Scientist: The target is a metal-binding protein from Halosegnis: MRKQELLHVHALLAAVEQFCETTLDTEVDTETYERLRVRPNSIHASKRSHEDAVFALARALDESVTEPSASESVESTTELTAD

The starting antibody Fv, numbered sequentially along each chain, is: VH: QVQLPESGPRLVKPSETLSLTCSVSGEPISSSDYSWTWIRQHPGKGLEWIGNIHDDGETFYSPSLKTRLTISIDTSKNQFYLRLNSATAADTAVYYCARQRIPSLEQLNAIGGMSVWGQGTTVTVSS VL: DIVMTQSPLSLPVTPGEPASISCRSSQSLEDKYGQVDLDWYLQKPGQSPQLLIYLLSNRASGVPDRFSGSGSGTYFTLKISRVEAEDVGVYYCMQSSGLPWTFGQGTKVEIK

This is the structural model for those sequences.
Amino acid sequence: MRKQELLHVHALLAAVEQFCETTLDTEVDTETYERLRVRPNSIHASKRSHEDAVFALARALDESVTEPSASESVESTTELTAD
Amino acid sequence: QVQLPESGPRLVKPSETLSLTCSVSGEPISSSDYSWTWIRQHPGKGLEWIGNIHDDGETFYSPSLKTRLTISIDTSKNQFYLRLNSATAADTAVYYCARQRIPSLEQLNAIGGMSVWGQGTTVTVSS
Amino acid sequence: DIVMTQSPLSLPVTPGEPASISCRSSQSLEDKYGQVDLDWYLQKPGQSPQLLIYLLSNRASGVPDRFSGSGSGTYFTLKISRVEAEDVGVYYCMQSSGLPWTFGQGTKVEIK
């Protein structure tokens, strides 16, 4: 995937995450994404940094949809964040 | 220990090309964990960011220098380079190379910022 | 360009006393997750710059805990709880939120 296309995918997933939290009132665990320190407008960041960020967002969104729970603990989904 | 000595001519004539080398020792420059940076400091002034290069050759340049600037990398020599065409007296400065570590899914605890710097090399642009 | 403005530009200090340096940005450096792309560097006399603080408040390896960074939005502060003689030099804030990356003008800290 070209970097420019990757940046568009990153921006799209960030917008989907925002939509989930603000419109659908769905909690998305973005801790891994936040710790990568790369955002859609980080045009100076490497292609690998944006790939990692896209993967982290996609995983977080996937987990928020496939594990819908009124009472489920968030810490059970943090296996990617090393102790 | 990682070291980043800068080298190149100390005196450059106006209109000529300013060329510098940063030689990286103690760590492979081919790692995707790092970004490699050029910074300069004008006499009696503060610091100015010039640009970055990643291990795959992707570059990011200061807009004010972009039309004259080339940063390149040679992983086989463990070096990265600065070329600044059409030098003027305004390019007189101490030039630094630096390294920034980039977080990854494998290593989320990366130290930010430019944590390793070279010793600096003075370049004078004059007749 | 994001302009970084430091205050004071010169700071005479007495060893053992606290010191504070401020840095103001022309636009917010904070993203929606609270990340602030602000570093502090110290350039001791005759030396290259060295990283003190990254991402607003994180001390770099080997930096004593008397150094702390804080702030939000457009206003940031570096504090030294008890100044020591080896703390003299020029302190710079730097933003990496937008290109070009930009530094403050520097604050020269020296012993009275």

Colleague: Every structure and outcome here is computed rather than measured.

Scientist: What does VL Y33G do in CDR-L1?

Colleague: Predicted binding is reduced. The tyrosine hydrogen-bonds to target E17 and lies against T30, Y33, E34 and R39, whereas glycine only grazes E34. Neighbouring VL K32 also loses its salt bridge to target E17.

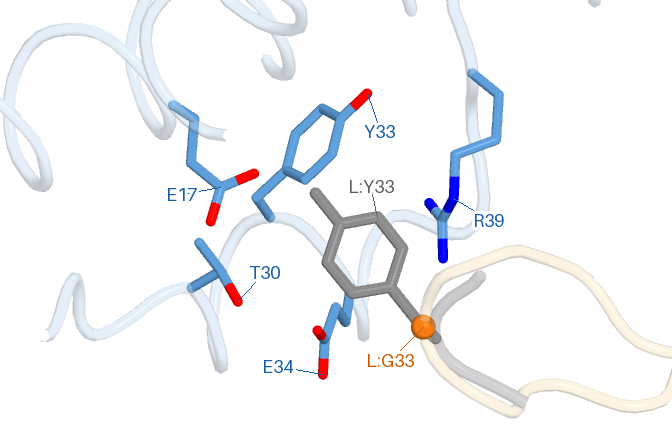
VL Y33G near target E17, Y33, E34 and R39, with the old side chain gray, the new orange and the target blue. Throughout, dashed lines are the polar contacts of just the one model drawn; the text counts only contacts that most of the models share.

Scientist: What about VH P103F/A110P with VL D31S?

Colleague: Predicted affinity falls sharply, and no reliable complex emerges. In the incumbent, the best design so far, VH P103 rests on target L36 and R37, the VH A110 backbone bonds to R37, and VL D31 pairs with R39. Moving prolines could distort CDR-H3, but no single edit can be blamed.

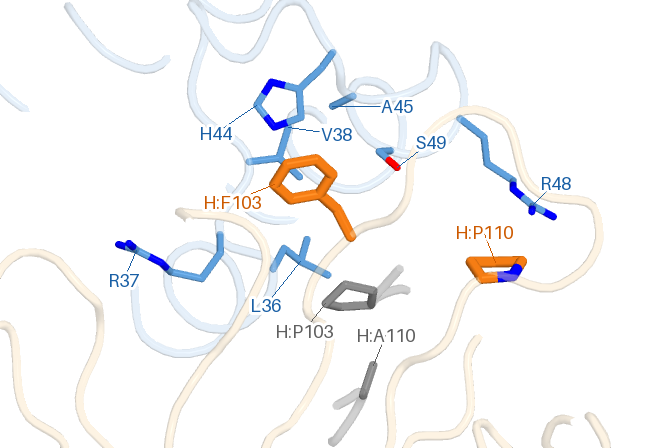
VH P103F/A110P near target L36, R37 and R48.

Scientist: And VH E58R, in CDR-H2?

Colleague: It is predicted to impair binding. Glutamate forms a salt bridge with target K3. Arginine still touches that lysine, but probably turns attraction into repulsion.

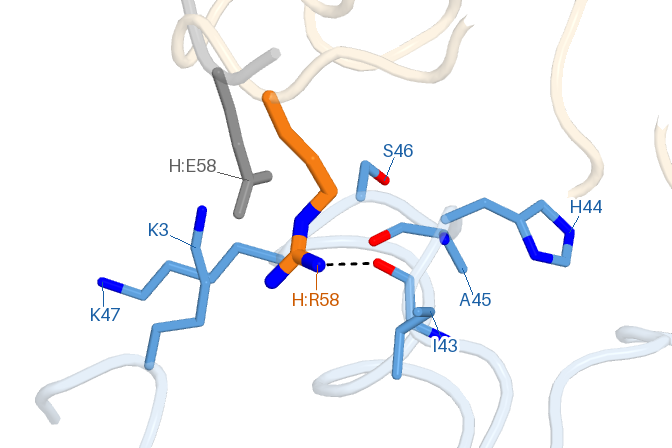
VH E58R near target K3.

Scientist: How does VH L108W fare in CDR-H3?

Colleague: Predicted binding is greatly reduced. Leucine nestles against helical target residues T32, R35 and L36. Tryptophan may be too bulky there, though without a trustworthy model that remains a guess.

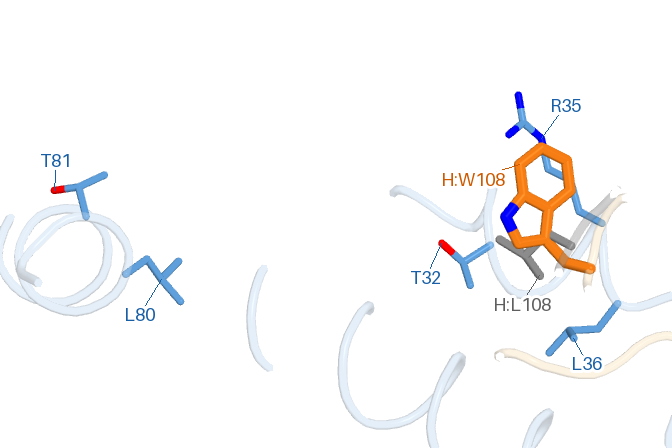
VH L108W near target T32, R35 and L36.

Scientist: Next door, VH N109D?

Colleague: Predicted affinity rises, making this the incumbent. A hydrogen bond to target R35 becomes a salt bridge, plausibly because aspartate adds a complementary charge at the same reach. The VH I102 backbone also gains a bond to target R48.

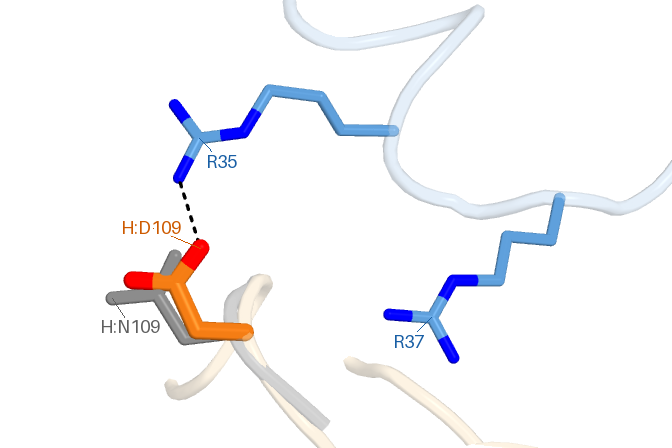
VH N109D near target R35 and R37.

Scientist: What happens with VL D31K/Y33R?

Colleague: Predicted affinity drops steeply. The arginine pairs with target E21 and E34, but the salt bridges from VL D31 to target R39 and VL K32 to target E17 disappear, along with the tyrosine's contacts. The new pairs apparently cannot compensate.

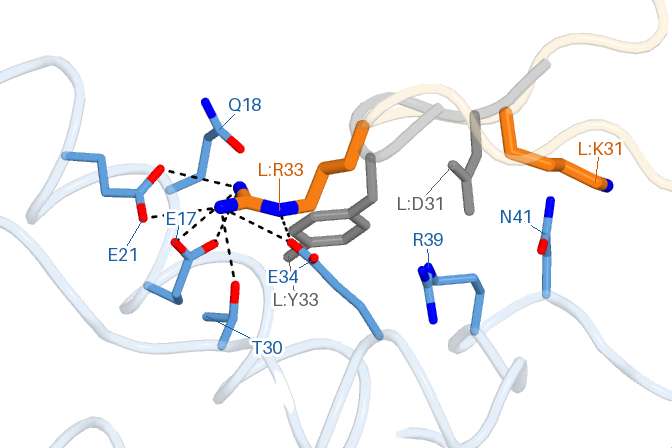
VL D31K/Y33R near target E17, E21, E34 and R39.

Scientist: And VH H54F with VL K32G/L99E?

Colleague: Predicted binding is essentially unchanged, so the incumbent stays. Phenylalanine trades a bond to the target H44 backbone for wider packing over H44, A45 and S46. The VL glutamate touches target I43 instead of H44. Salt bridges to target E17 and R48 vanish, perhaps offset by added packing.

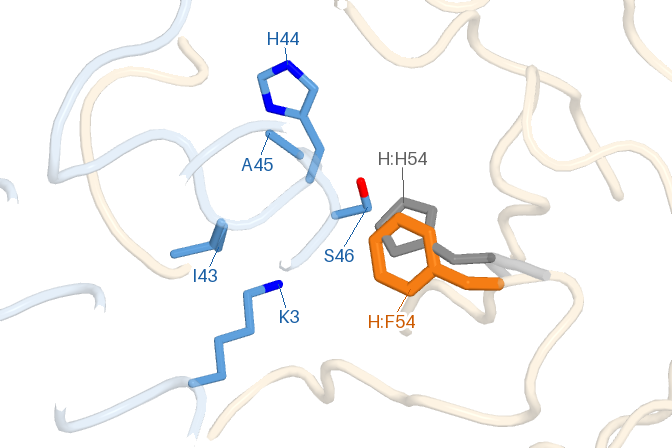
VH H54F near target H44, A45 and S46.

Scientist: What does VH G112R do in CDR-H3?

Colleague: It is predicted to weaken binding. Glycine only brushes target R37. Arginine bonds to the backbone of target R35 and L36, but brings its positive charge close to R37, a likely penalty. VH P103 and A110 also lose contacts there.

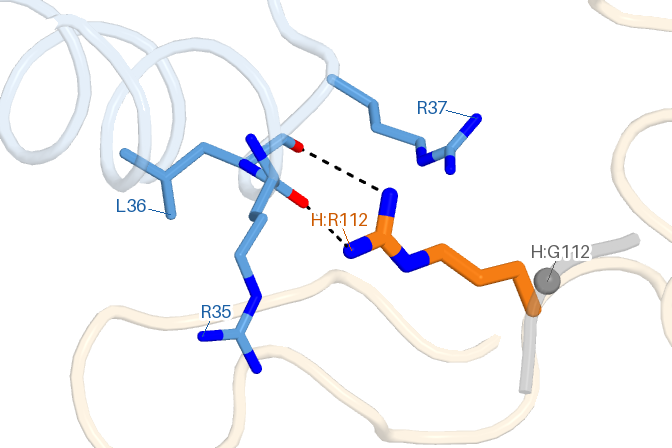
VH G112R near target R35, L36 and R37.

Scientist: Suppose the step is VH I102E/G112R?

Colleague: Predicted binding is improved, and both edits join the incumbent. Isoleucine offered a backbone bond to target R48; glutamate hydrogen-bonds to S46 and S49. The arginine makes the same backbone bonds, now without crowding target R37. Since it hurt alone, the glutamate seems to make the difference, though I102E is never assessed separately.

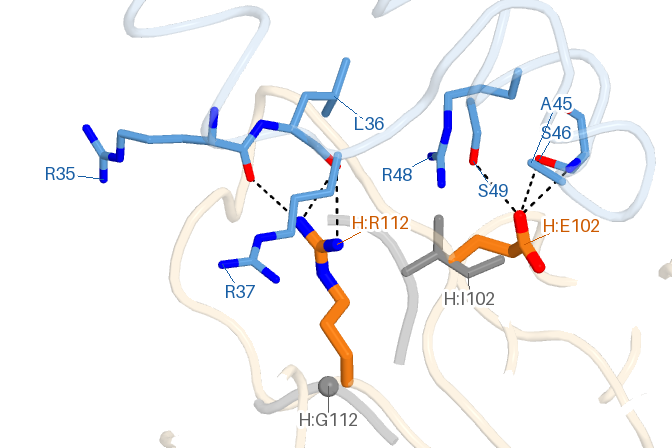
VH I102E/G112R near target R35, L36, S46 and S49.

Scientist: Then VH E102Q/L108N with VL Q35K?

Colleague: Predicted affinity holds about level, and the incumbent stands. Glutamine keeps only the backbone bond and packing at target S46, asparagine still lies against R35 and L36, and lysine touches R37 but drops the bonds to E34 and R39. The contacts don't explain why these losses cost so little.

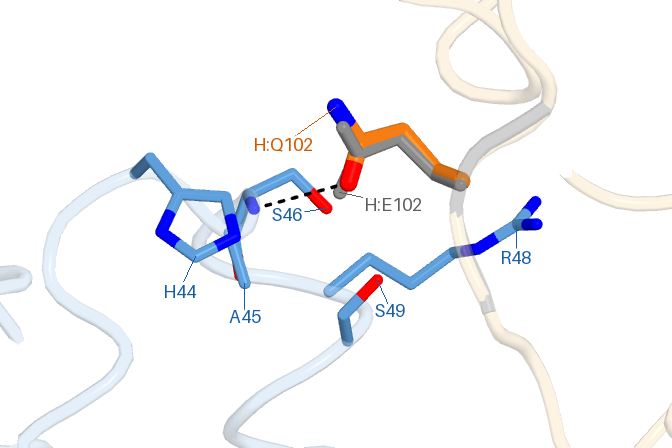
VH E102Q near target S46 and S49.

Scientist: How about VH H54Y?

Colleague: Predicted affinity falls. Tyrosine keeps histidine's bond to the target H44 backbone and its packing on S46, and adds A45. VL Q35 loses its bond to target R39, but nothing local accounts for the decline.

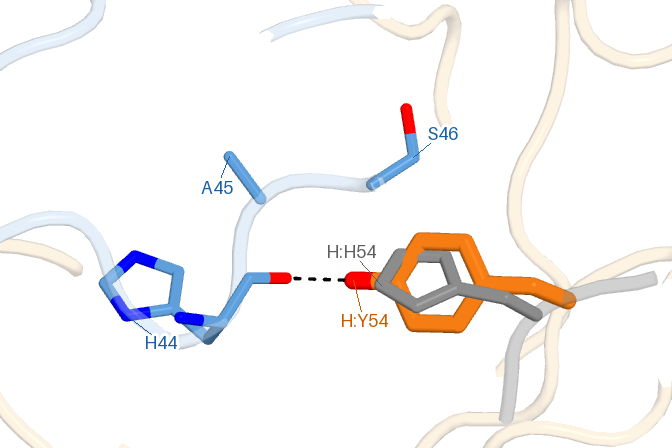
VH H54Y near target H44, A45 and S46.

Scientist: And VH L108W/D109E?

Colleague: The pair is predicted to impair binding. Tryptophan touches target R35 but loses L36, while glutamate, one carbon longer than aspartate, fails to keep the R35 salt bridge. Fit appears to matter alongside charge, although either edit could be responsible.

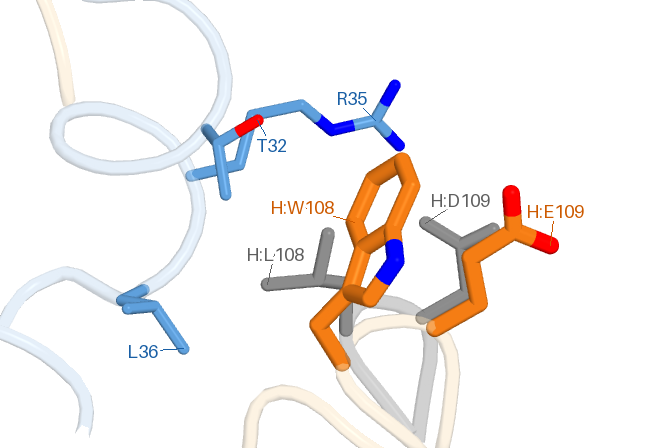
VH L108W/D109E near target R35 and L36.

Scientist: What of VH L105Y with VL W101I?

Colleague: Predicted binding is reduced. Tyrosine retains leucine's contacts with target D52 and F55 and adds T32 and A56. In CDR-L3, however, isoleucine loses tryptophan's packing on target H44. That loss may dominate, but the edits aren't separated.

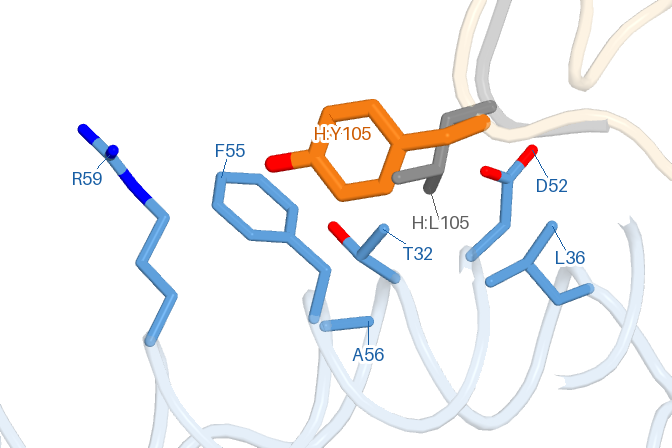
VH L105Y near target T32, D52, F55 and A56.

Scientist: What does VL Q35N change?

Colleague: Predicted binding barely moves, so the edit is dropped. The shorter amide still rests on target R37 but loses its bonds to R39 and the E34 backbone, suggesting those contribute little.

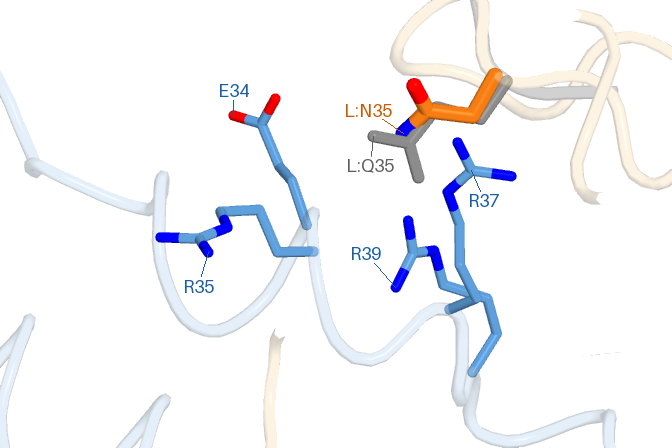
VL Q35N near target E34, R37 and R39.

Scientist: And VL Y33K?

Colleague: Predicted affinity is about the same, and tyrosine stays. Lysine packs only against target E34, and VL K32 lets go of target E17 and Q18. Unlike glycine, lysine offers a long, positive side chain beside E34, which may compensate.

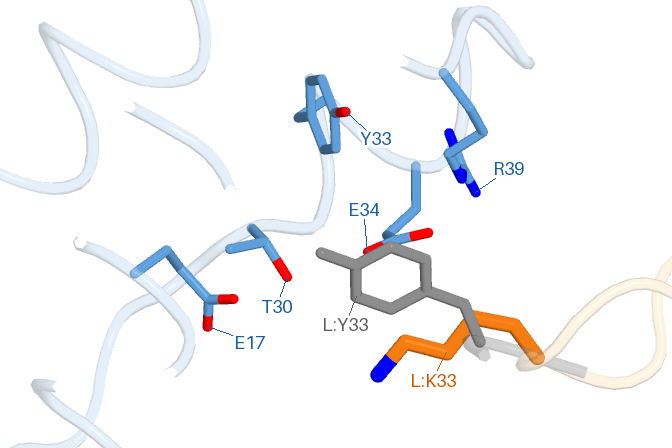
VL Y33K near target E17, E34 and R39.

Scientist: How does VH S32E/H54L with VL Q35H fare?

Colleague: It is predicted to improve binding, and all three edits carry forward. In CDR-H1, glutamate keeps serine's backbone bond to target R48 and adds packing and a salt bridge. Leucine stays on target S46 without the H44 bond. Histidine bonds to target E34 and packs on R37, giving up R39. The salt bridge is a plausible contributor, but no variant isolates it.

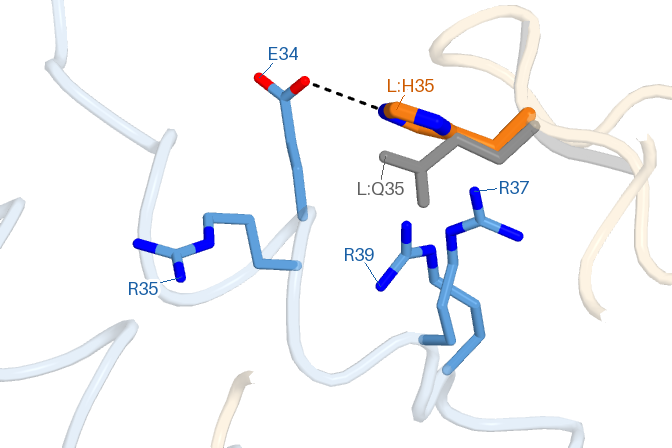
VL Q35H near target E34, R37 and R39.

Scientist: What about VH L105G with VL D31Y/L55G?

Colleague: Predicted affinity falls a long way. The glycines strip packing from target L36, D52 and F55 on the VH side and R37 on the VL side. Tyrosine touches target R39 but cannot replace the salt bridge. The antibody shifts, and VH E32 and D33 lose key contacts with target R48.

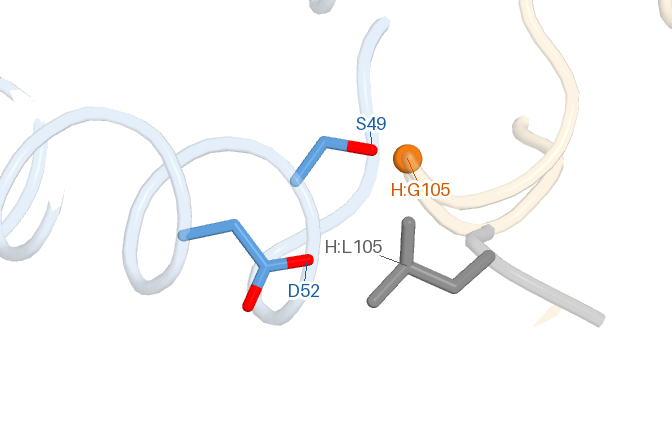
VH L105G near target S49 and D52, with the old binder overlaid on the new pose.

Scientist: And VH F60S?

Colleague: Predicted binding is practically unchanged, so phenylalanine is kept. Its ring covers target I43 and H44, while serine hardly reaches H44. VL L99 and W101 also cover that patch, perhaps making the ring dispensable.

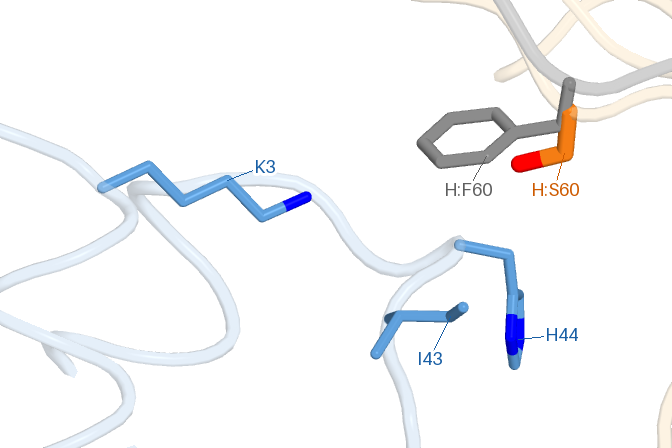
VH F60S near target I43 and H44.

Scientist: Which design is best overall?

Colleague: The one carrying VH S32E/H54L/I102E/N109D/G112R and VL Q35H. Its modelled interface is confident, and its predicted binding is greatly improved over the start: VH: QVQLPESGPRLVKPSETLSLTCSVSGEPISSEDYSWTWIRQHPGKGLEWIGNILDDGETFYSPSLKTRLTISIDTSKNQFYLRLNSATAADTAVYYCARQREPSLEQLDAIRGMSVWGQGTTVTVSS VL: DIVMTQSPLSLPVTPGEPASISCRSSQSLEDKYGHVDLDWYLQKPGQSPQLLIYLLSNRASGVPDRFSGSGSGTYFTLKISRVEAEDVGVYYCMQSSGLPWTFGQGTKVEIK

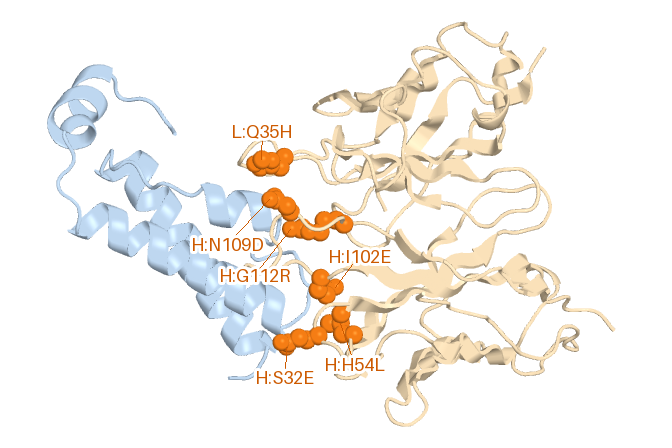
The final complex, with the target pale blue, the binder pale orange and changed side chains as orange spheres.

Scientist: So what does this target want from a binder?

Colleague: The predictions favor acidic side chains facing its positive residues: VH D109 at target R35, VH E58 at K3, VH E32 and D33 at R48, and VL D31 at R39. They also favor a hydrogen-bonding side chain at VH 102, beside target S46.

Around target L36 and F55, the preferred design keeps VH P103 and the leucines at VH 105 and 108, with VL L55 on target R37 and VL W101 on target H44. Most of that evidence comes from combined edits. VL 33 accepts tyrosine or lysine, while VL 35 and VH 60 tolerate smaller residues.

The predictions argue against glycine at VL 33, tryptophan at VH 108, tyrosine at VH 54, positive charge facing target K3, and VH R112 alongside the original VH I102.